Replacements in a nanobody against a RelE/ParE family toxin

The target is a type II toxin-antitoxin system RelE/ParE family toxin from Eubacteriales.

Target sequence: MRIKFKKTAVEDMRATERYIREQLNNPSAAAKLTRRVYDAIMLLEDNPFMGTELCSRYAVDTDIRFLVVAKQIVFYRVVGNEYVEVTRVLDGRQDYMALLF

Starting nanobody, numbered sequentially along the chain: QVQLQESGGGLVQPGGSLRLSCAASGFNLIVVRDSWVRQAPGEGREWVSDIFNLAGLIFYADSVKGRFTIARDNVKNTLYLLMDSLKSDDTAVYYCARLVLNEDDDFYDLSEHWGQGTQVTVSS

Co-folded model of the target and the binder:
Amino acid sequence: MRIKFKKTAVEDMRATERYIREQLNNPSAAAKLTRRVYDAIMLLEDNPFMGTELCSRYAVDTDIRFLVVAKQIVFYRVVGNEYVEVTRVLDGRQDYMALLF
Amino acid sequence: QVQLQESGGGLVQPGGSLRLSCAASGFNLIVVRDSWVRQAPGEGREWVSDIFNLAGLIFYADSVKGRFTIARDNVKNTLYLLMDSLKSDDTAVYYCARLVLNEDDDFYDLSEHWGQGTQVTVSS
Repeated sequence: MRIKFKKTAVEDMRATERYIREQLNNPSAAAKLTRRVYDAIMLLEDNPFMGTELCSRYAVDTDIRFLVVAKQIVFYRVVGNEYVEVTRVLDGRQDYMALLF
Repeated sequence: QVQLQESGGGLVQPGGSLRLSCAASGFNLIVVRDSWVRQAPGEGREWVSDIFNLAGLIFYADSVKGRFTIARDNVKNTLYLLMDSLKSDDTAVYYCARLVLNEDDDFYDLSEHWGQGTQVTVSS
């Protein structure tokens, strides 16, 4: 199944990488996290339903699924058995429910 | 379309050096990651080195640290692997791979592309 990113998801990943590299002065950690996130997302190509349904955790009417990668959460949808859409990649400690909706 | 072609492999003695090249093509793409991966006879693929192009960060497998150097020439759109102090267990087919995002209106399409490989043989 093909993988597509919303532009906001790419921006999320870039912002996190930049924050760790520049604000935390830790380019090694930034690179390792970025690599783990992309590696995990690549698994969705063959395993599109491996993520947890968001509606199984929260009382919301949505088809969003998520993967936890270190302290990041990858939010995605499976669209029409054609492709996986990665919508956001957010820090698990923030109010991500407010950002998704 | 992304196309990758490796070259520079060959037969060398232990302690020798080689420079592998990977010529890449394609326009209007965001390169996420360039990689070298190798496969020895009868074994699975082994990751060797990455460049993450969003941050320009480089990683090496422990088995090659200090001996191999990955580099990229953005003008020539060519990836390199400089291999020094070669050992017999470095014998493998070496592949380059490129992970790209291709912009399509509201989205980026993610895809990974591989070369055909180049043989490196280290023997006395």

All structures and outcomes here come from computation, and none has been measured at the bench.

1. The binder is altered by L99M and D109E, and its predicted grip on the target stays about as it was. In CDR3, M99 keeps the leucine's contact with target M42 and also reaches Y38. The longer acid at 109 lies against target R2 and K4, moving its salt bridge from K4 to R2, while binder F59 picks up target K32. The extra contacts bring no clear benefit, so the starting nanobody remains the incumbent.

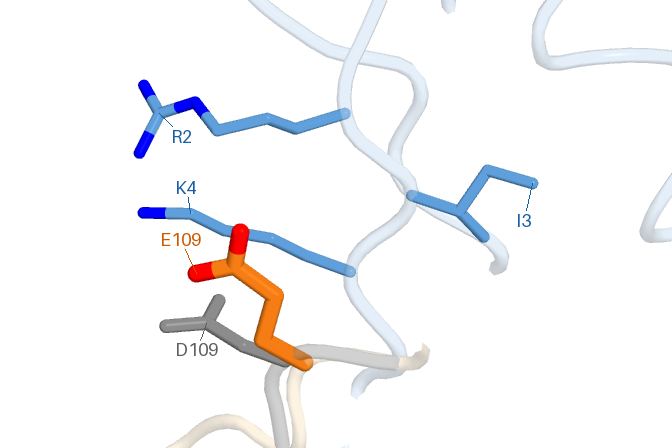
D109E beside target R2, I3 and K4, with the old side chain gray, the new one orange and target residues blue. Throughout, dashed lines are the polar contacts of just the one model drawn; the description keeps to bonds found in a majority of the models.

2. Set against the incumbent, the D104Y, F107Y, Y108R design is predicted to bind far more weakly. Of these CDR3 residues, D104 has no steady partner, but F107 rests on target F5, K6 and E85. Y108 covers target K7 and V10 and forms a backbone hydrogen bond with the strand at F5. The variant cannot be placed reliably, though an arginine beside target K7 is a plausible liability.

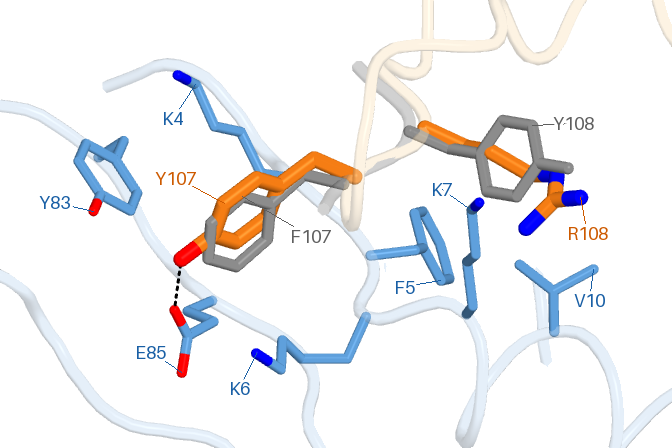
Y108R and F107Y, with target F5, K6, K7, V10 and E85.

3. With V32P, predicted affinity is diminished relative to the incumbent. Valine and proline both touch target Y38 from CDR1, so the contacts do not explain the loss. Proline restricts the backbone and removes its amide hydrogen, which may suit this loop poorly.

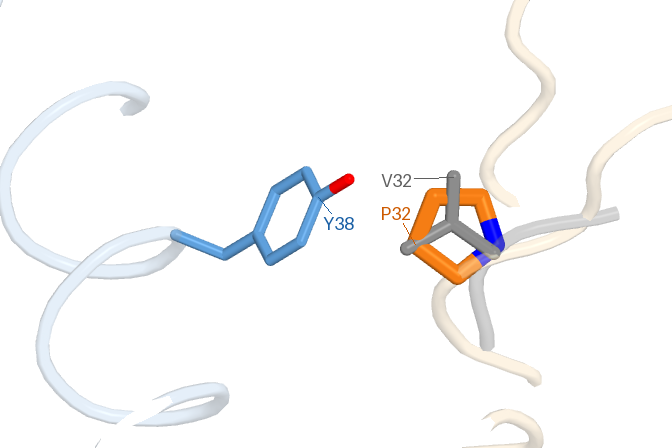
V32P next to target Y38.

4. For the F107I, Y108N design, computed affinity falls far below the incumbent's. CDR3 gives up the rings that cover the target around F5, K6, K7 and V10, and no trustworthy bound arrangement emerges. Smaller side chains probably cannot cover that surface, although the two effects cannot be separated.

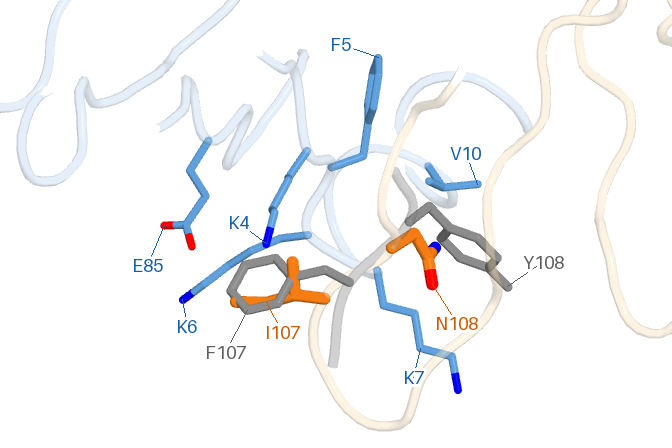
Y108N and F107I, with target K4 through K7, V10 and E85.

5. The binder takes V32Y and F52Q, and its modelled grip loosens greatly. In the incumbent, V32 meets target Y38, and F52 in CDR2 lies against target R35. The variant's placement is too uncertain to read new contacts. Tyrosine may crowd a site that fits valine, or glutamine may provide too little nonpolar surface against the helix.

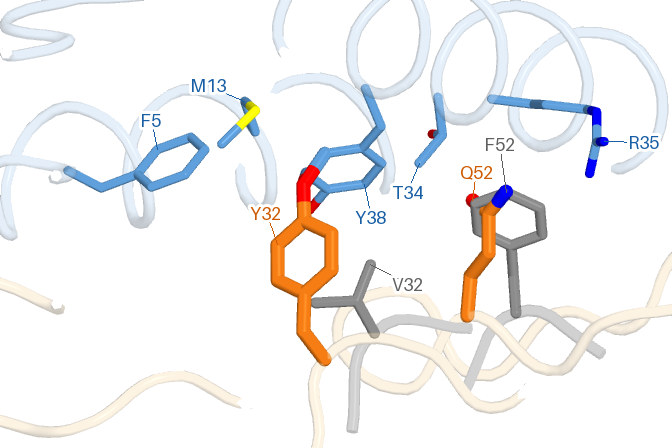
F52Q and V32Y near target T34, R35 and Y38.

6. Compared with the incumbent, the D105R, Y108Q design is expected to bind much more weakly. Binder D105 has a backbone hydrogen bond to target K7, the lysine that binder Y108 also lies against. After the replacements there is no dependable model of the complex. Added positive charge near K7 could hurt, and this is another large loss involving Y108, which suggests that its ring matters.

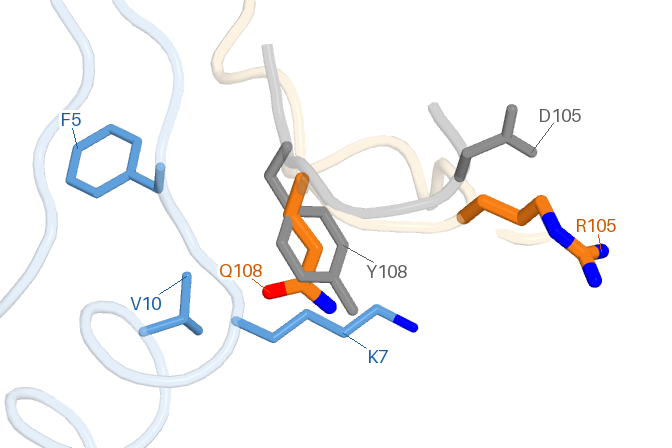
Y108Q and D105R, with target F5, K7 and V10.

7. With E103R, D106P and E112N, predicted affinity is roughly retained, and the incumbent stays. R103 loses the glutamate's salt bridge and packing with target K7, and binder D105 loses its hydrogen bond to that lysine. Binder residue 106 only grazes the target before and after, while 112 has no lasting contact in either form. The polar links to K7 therefore look dispensable, unless another replacement compensates.

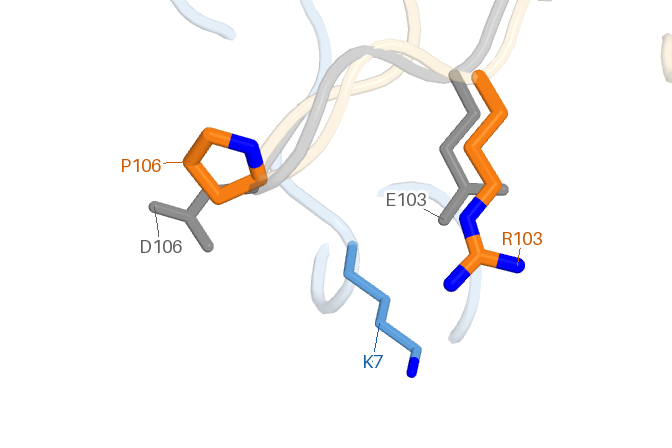
D106P and E103R beside target K7.

8. For the F52M, A55S design, predicted affinity rises above the incumbent's. In CDR2, M52 keeps the contact with target R35 and adds T34, while residue 55 goes from brushing target E17 to brushing A31. Elsewhere, binder F59 gains target K32, and binder L99 and L110 both gain target Y38. A flexible methionine may let the nanobody settle more closely on the helix, though the serine could contribute. Both replacements are carried forward.

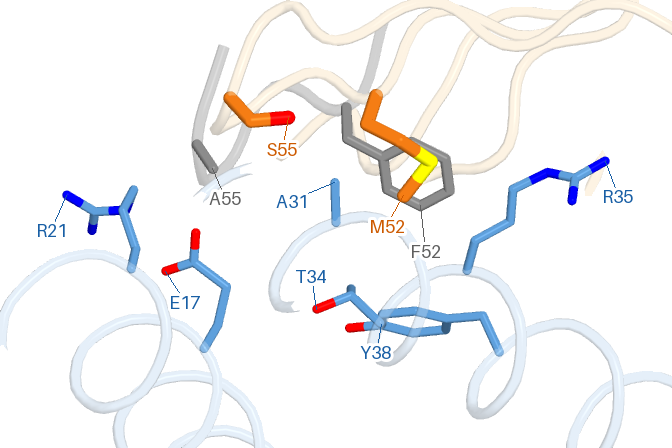
F52M and A55S, with target E17, A31, T34, R35 and Y38.

9. The new incumbent is altered by L57R and D109S, which loosens its predicted grip. R57 in CDR2 touches target P27 and A31 just as leucine does, but brings a charge to a nonpolar patch. S109 gives up the salt bridge to target K4 and only skims I3 and K4. Either change could account for the loss, and neither is kept.

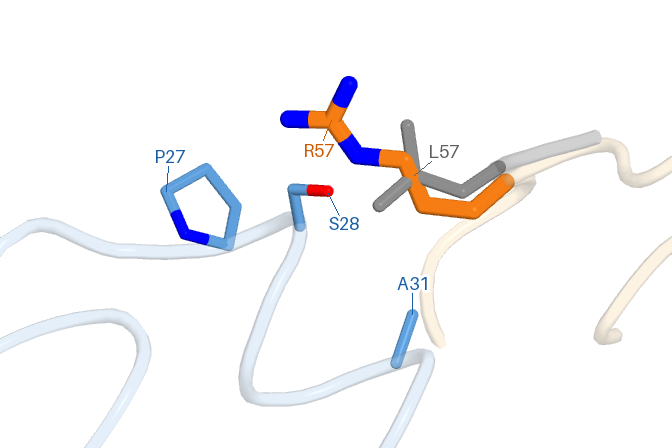
L57R against target P27, S28 and A31.

10. Next to the incumbent, the D50I, F59N, F107T design is predicted to bind far more weakly. I50 still touches target R35 but cannot form the aspartate's salt bridge. Binder F59 spans target A31, K32 and R35, whereas N59 hardly reaches R35. T107 keeps target F5 but loses K4, K6 and E85. Binder D109 gains packing with target K4, but the links from binder D105 to target K7 and binder E112 to target M42 disappear. The cost probably reflects thinner contact on both helix and strand.

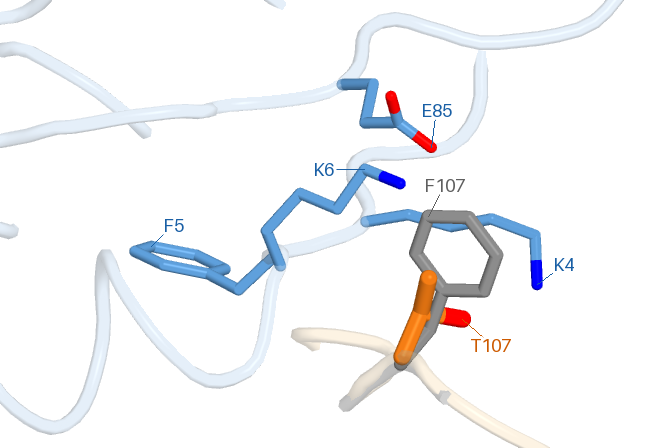
F107T, with target K4, F5, K6 and E85.

11. With S55T, D105N and L110R, computed affinity is greatly diminished, and the variant finds no convincing position on the target. In the incumbent, S55 is marginal and D105 hydrogen-bonds to target K7. L110 pairs its backbone with target I3 and sets its side chain among I3, F5 and Y38. A charge in that hydrophobic cluster is the likeliest cause, although it is not tested alone.

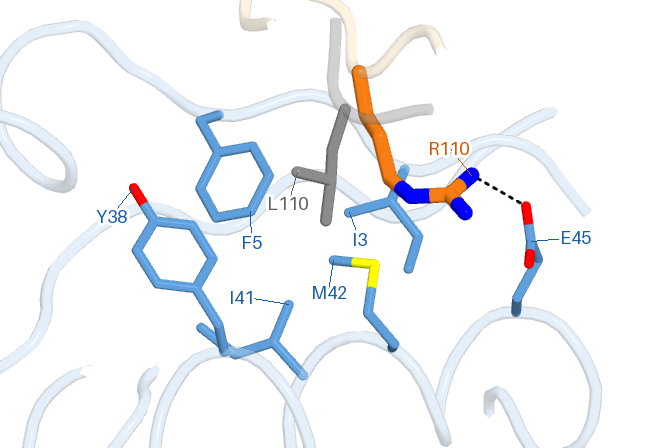
L110R among target I3, F5, Y38, I41 and M42.

12. For the R33Q, D50T, F59I design, expected affinity falls steeply from the incumbent's. The replacements remove the charges that pair binder R33 with target D39 and binder D50 with target R35, along with the ring lying over target A31, K32 and R35. No reliable complex is obtained. As in design 10, changing 50 and 59 together accompanies a large loss, suggesting that this helix favors both matching charge and broad packing.

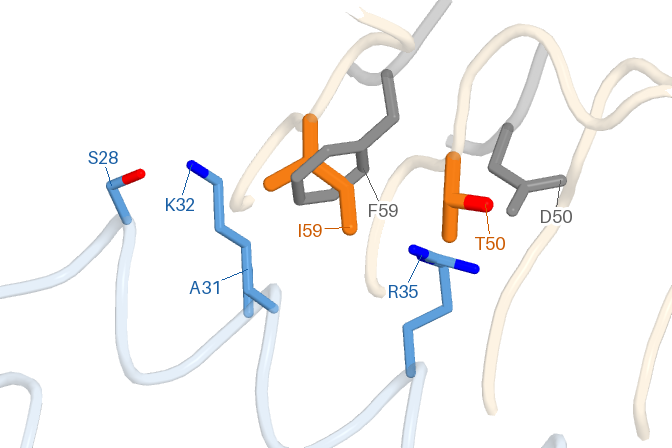
F59I and D50T near target S28, A31, K32 and R35.

13. The binder is altered by L57V alone, and its predicted grip tightens greatly. Valine touches the same target residues as leucine, P27 and A31, so the contacts leave the gain unexplained. A shorter, beta-branched side chain may fit this patch with less strain. This design becomes the incumbent.

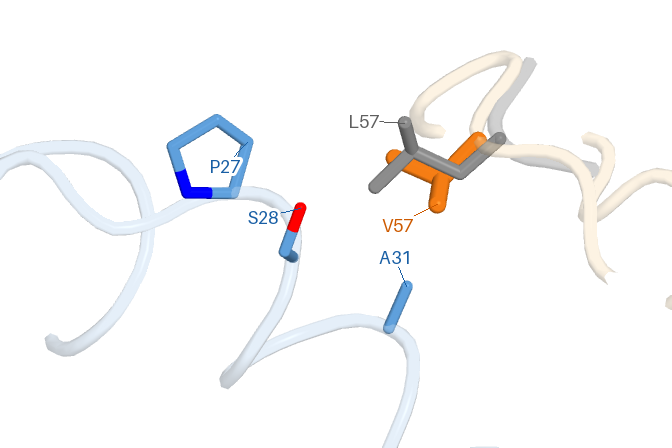
L57V against target P27, S28 and A31.

14. Against that incumbent, the V32L, M52S design is modelled as binding far more weakly. L32 still meets target Y38, but S52 loses the methionine's hold on target T34 and R35, and binder L99 comes away from Y38. Serine is probably too short to reach the helix, and the larger leucine may also disturb packing around Y38.

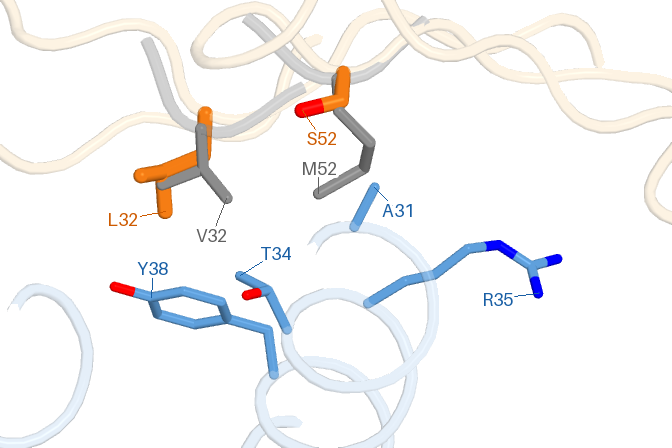
M52S and V32L, with target A31, T34, R35 and Y38.

15. With L54A, S111I and E112L, predicted affinity is improved over the incumbent. In CDR2, L54 lies against target E17, whereas A54 only grazes E17 and R21. In CDR3, residue 111 has no steady contact either way, L112 keeps the glutamate's contact with target M42, and L101 gains target Y38. Withdrawing a greasy group from a charged surface could help, as could giving M42 a nonpolar neighbor. All three replacements are carried forward.

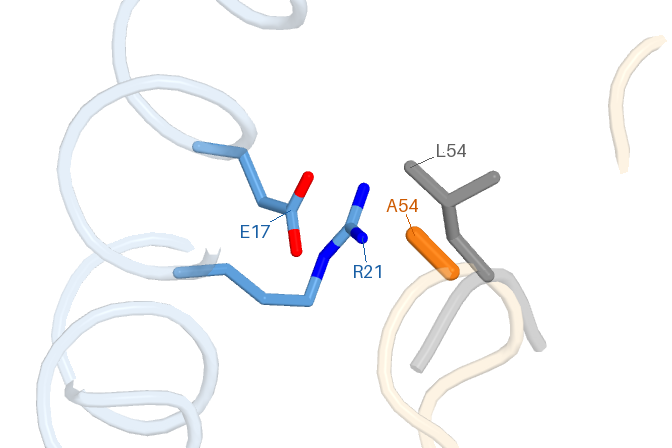
L54A beside target E17 and R21.

16. For the I111M design, computed affinity stays about level with the incumbent's. Neither side chain holds a steady contact with the target, which fits the lack of effect. The incumbent keeps I111.

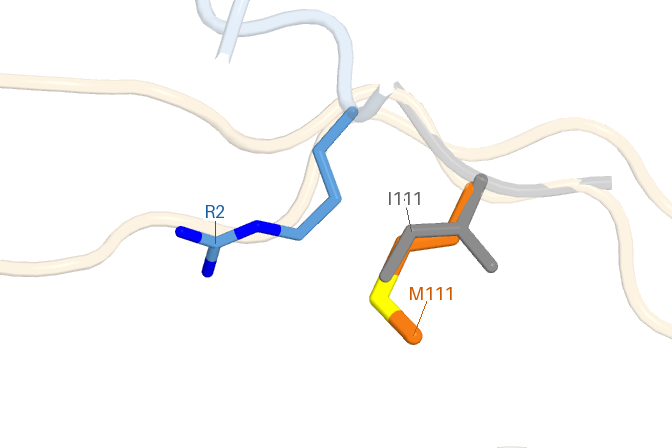
I111M, shown with target R2.

The best overall is design 15, which carries F52M, L54A, A55S, L57V, S111I and E112L. It is predicted to bind far better than the starting nanobody, and its interface is modelled with confidence.

Final sequence: QVQLQESGGGLVQPGGSLRLSCAASGFNLIVVRDSWVRQAPGEGREWVSDIMNASGVIFYADSVKGRFTIARDNVKNTLYLLMDSLKSDDTAVYYCARLVLNEDDDFYDLILHWGQGTQVTVSS

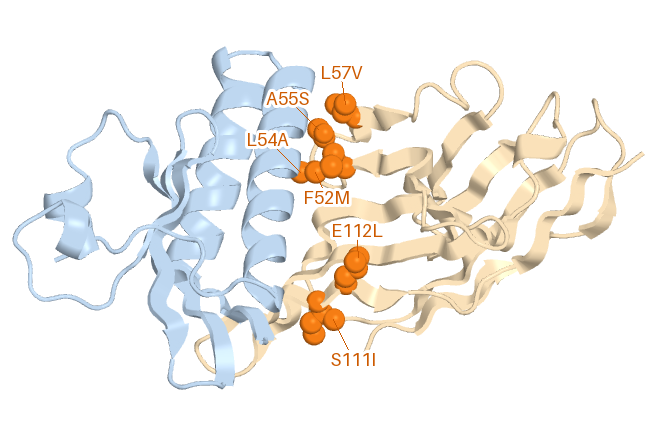
The whole final complex, with the target pale blue, the binder pale orange and side chains that differ from the start as orange spheres.

The predictions favor a binder that holds both the target's first strand and its helix from P27 to M42. On the strand, binder Y108 and L110 pair their backbones with target F5 and I3. The preferred side chains there are aromatic at 107 and 108, acidic at 109 and hydrophobic at 110. Around target Y38 and M42, the favored binder residues are nonpolar: V32, L99, L101 and L112. Along the same helix, binder R33 and D50 complement target D39 and R35, while binder M52 and F59 supply packing. A compact valine at binder 57 gives the only gain traced to a single replacement.

The predictions disfavor proline at binder 32. With less certainty, because the replacements come in groups, they also disfavor arginine at 57 or 110, polar side chains at 52, loss of the rings at 59, 107 or 108, and loss of the charges at 33, 50 or 109. Binder positions 103, 106 and 111 appear more forgiving.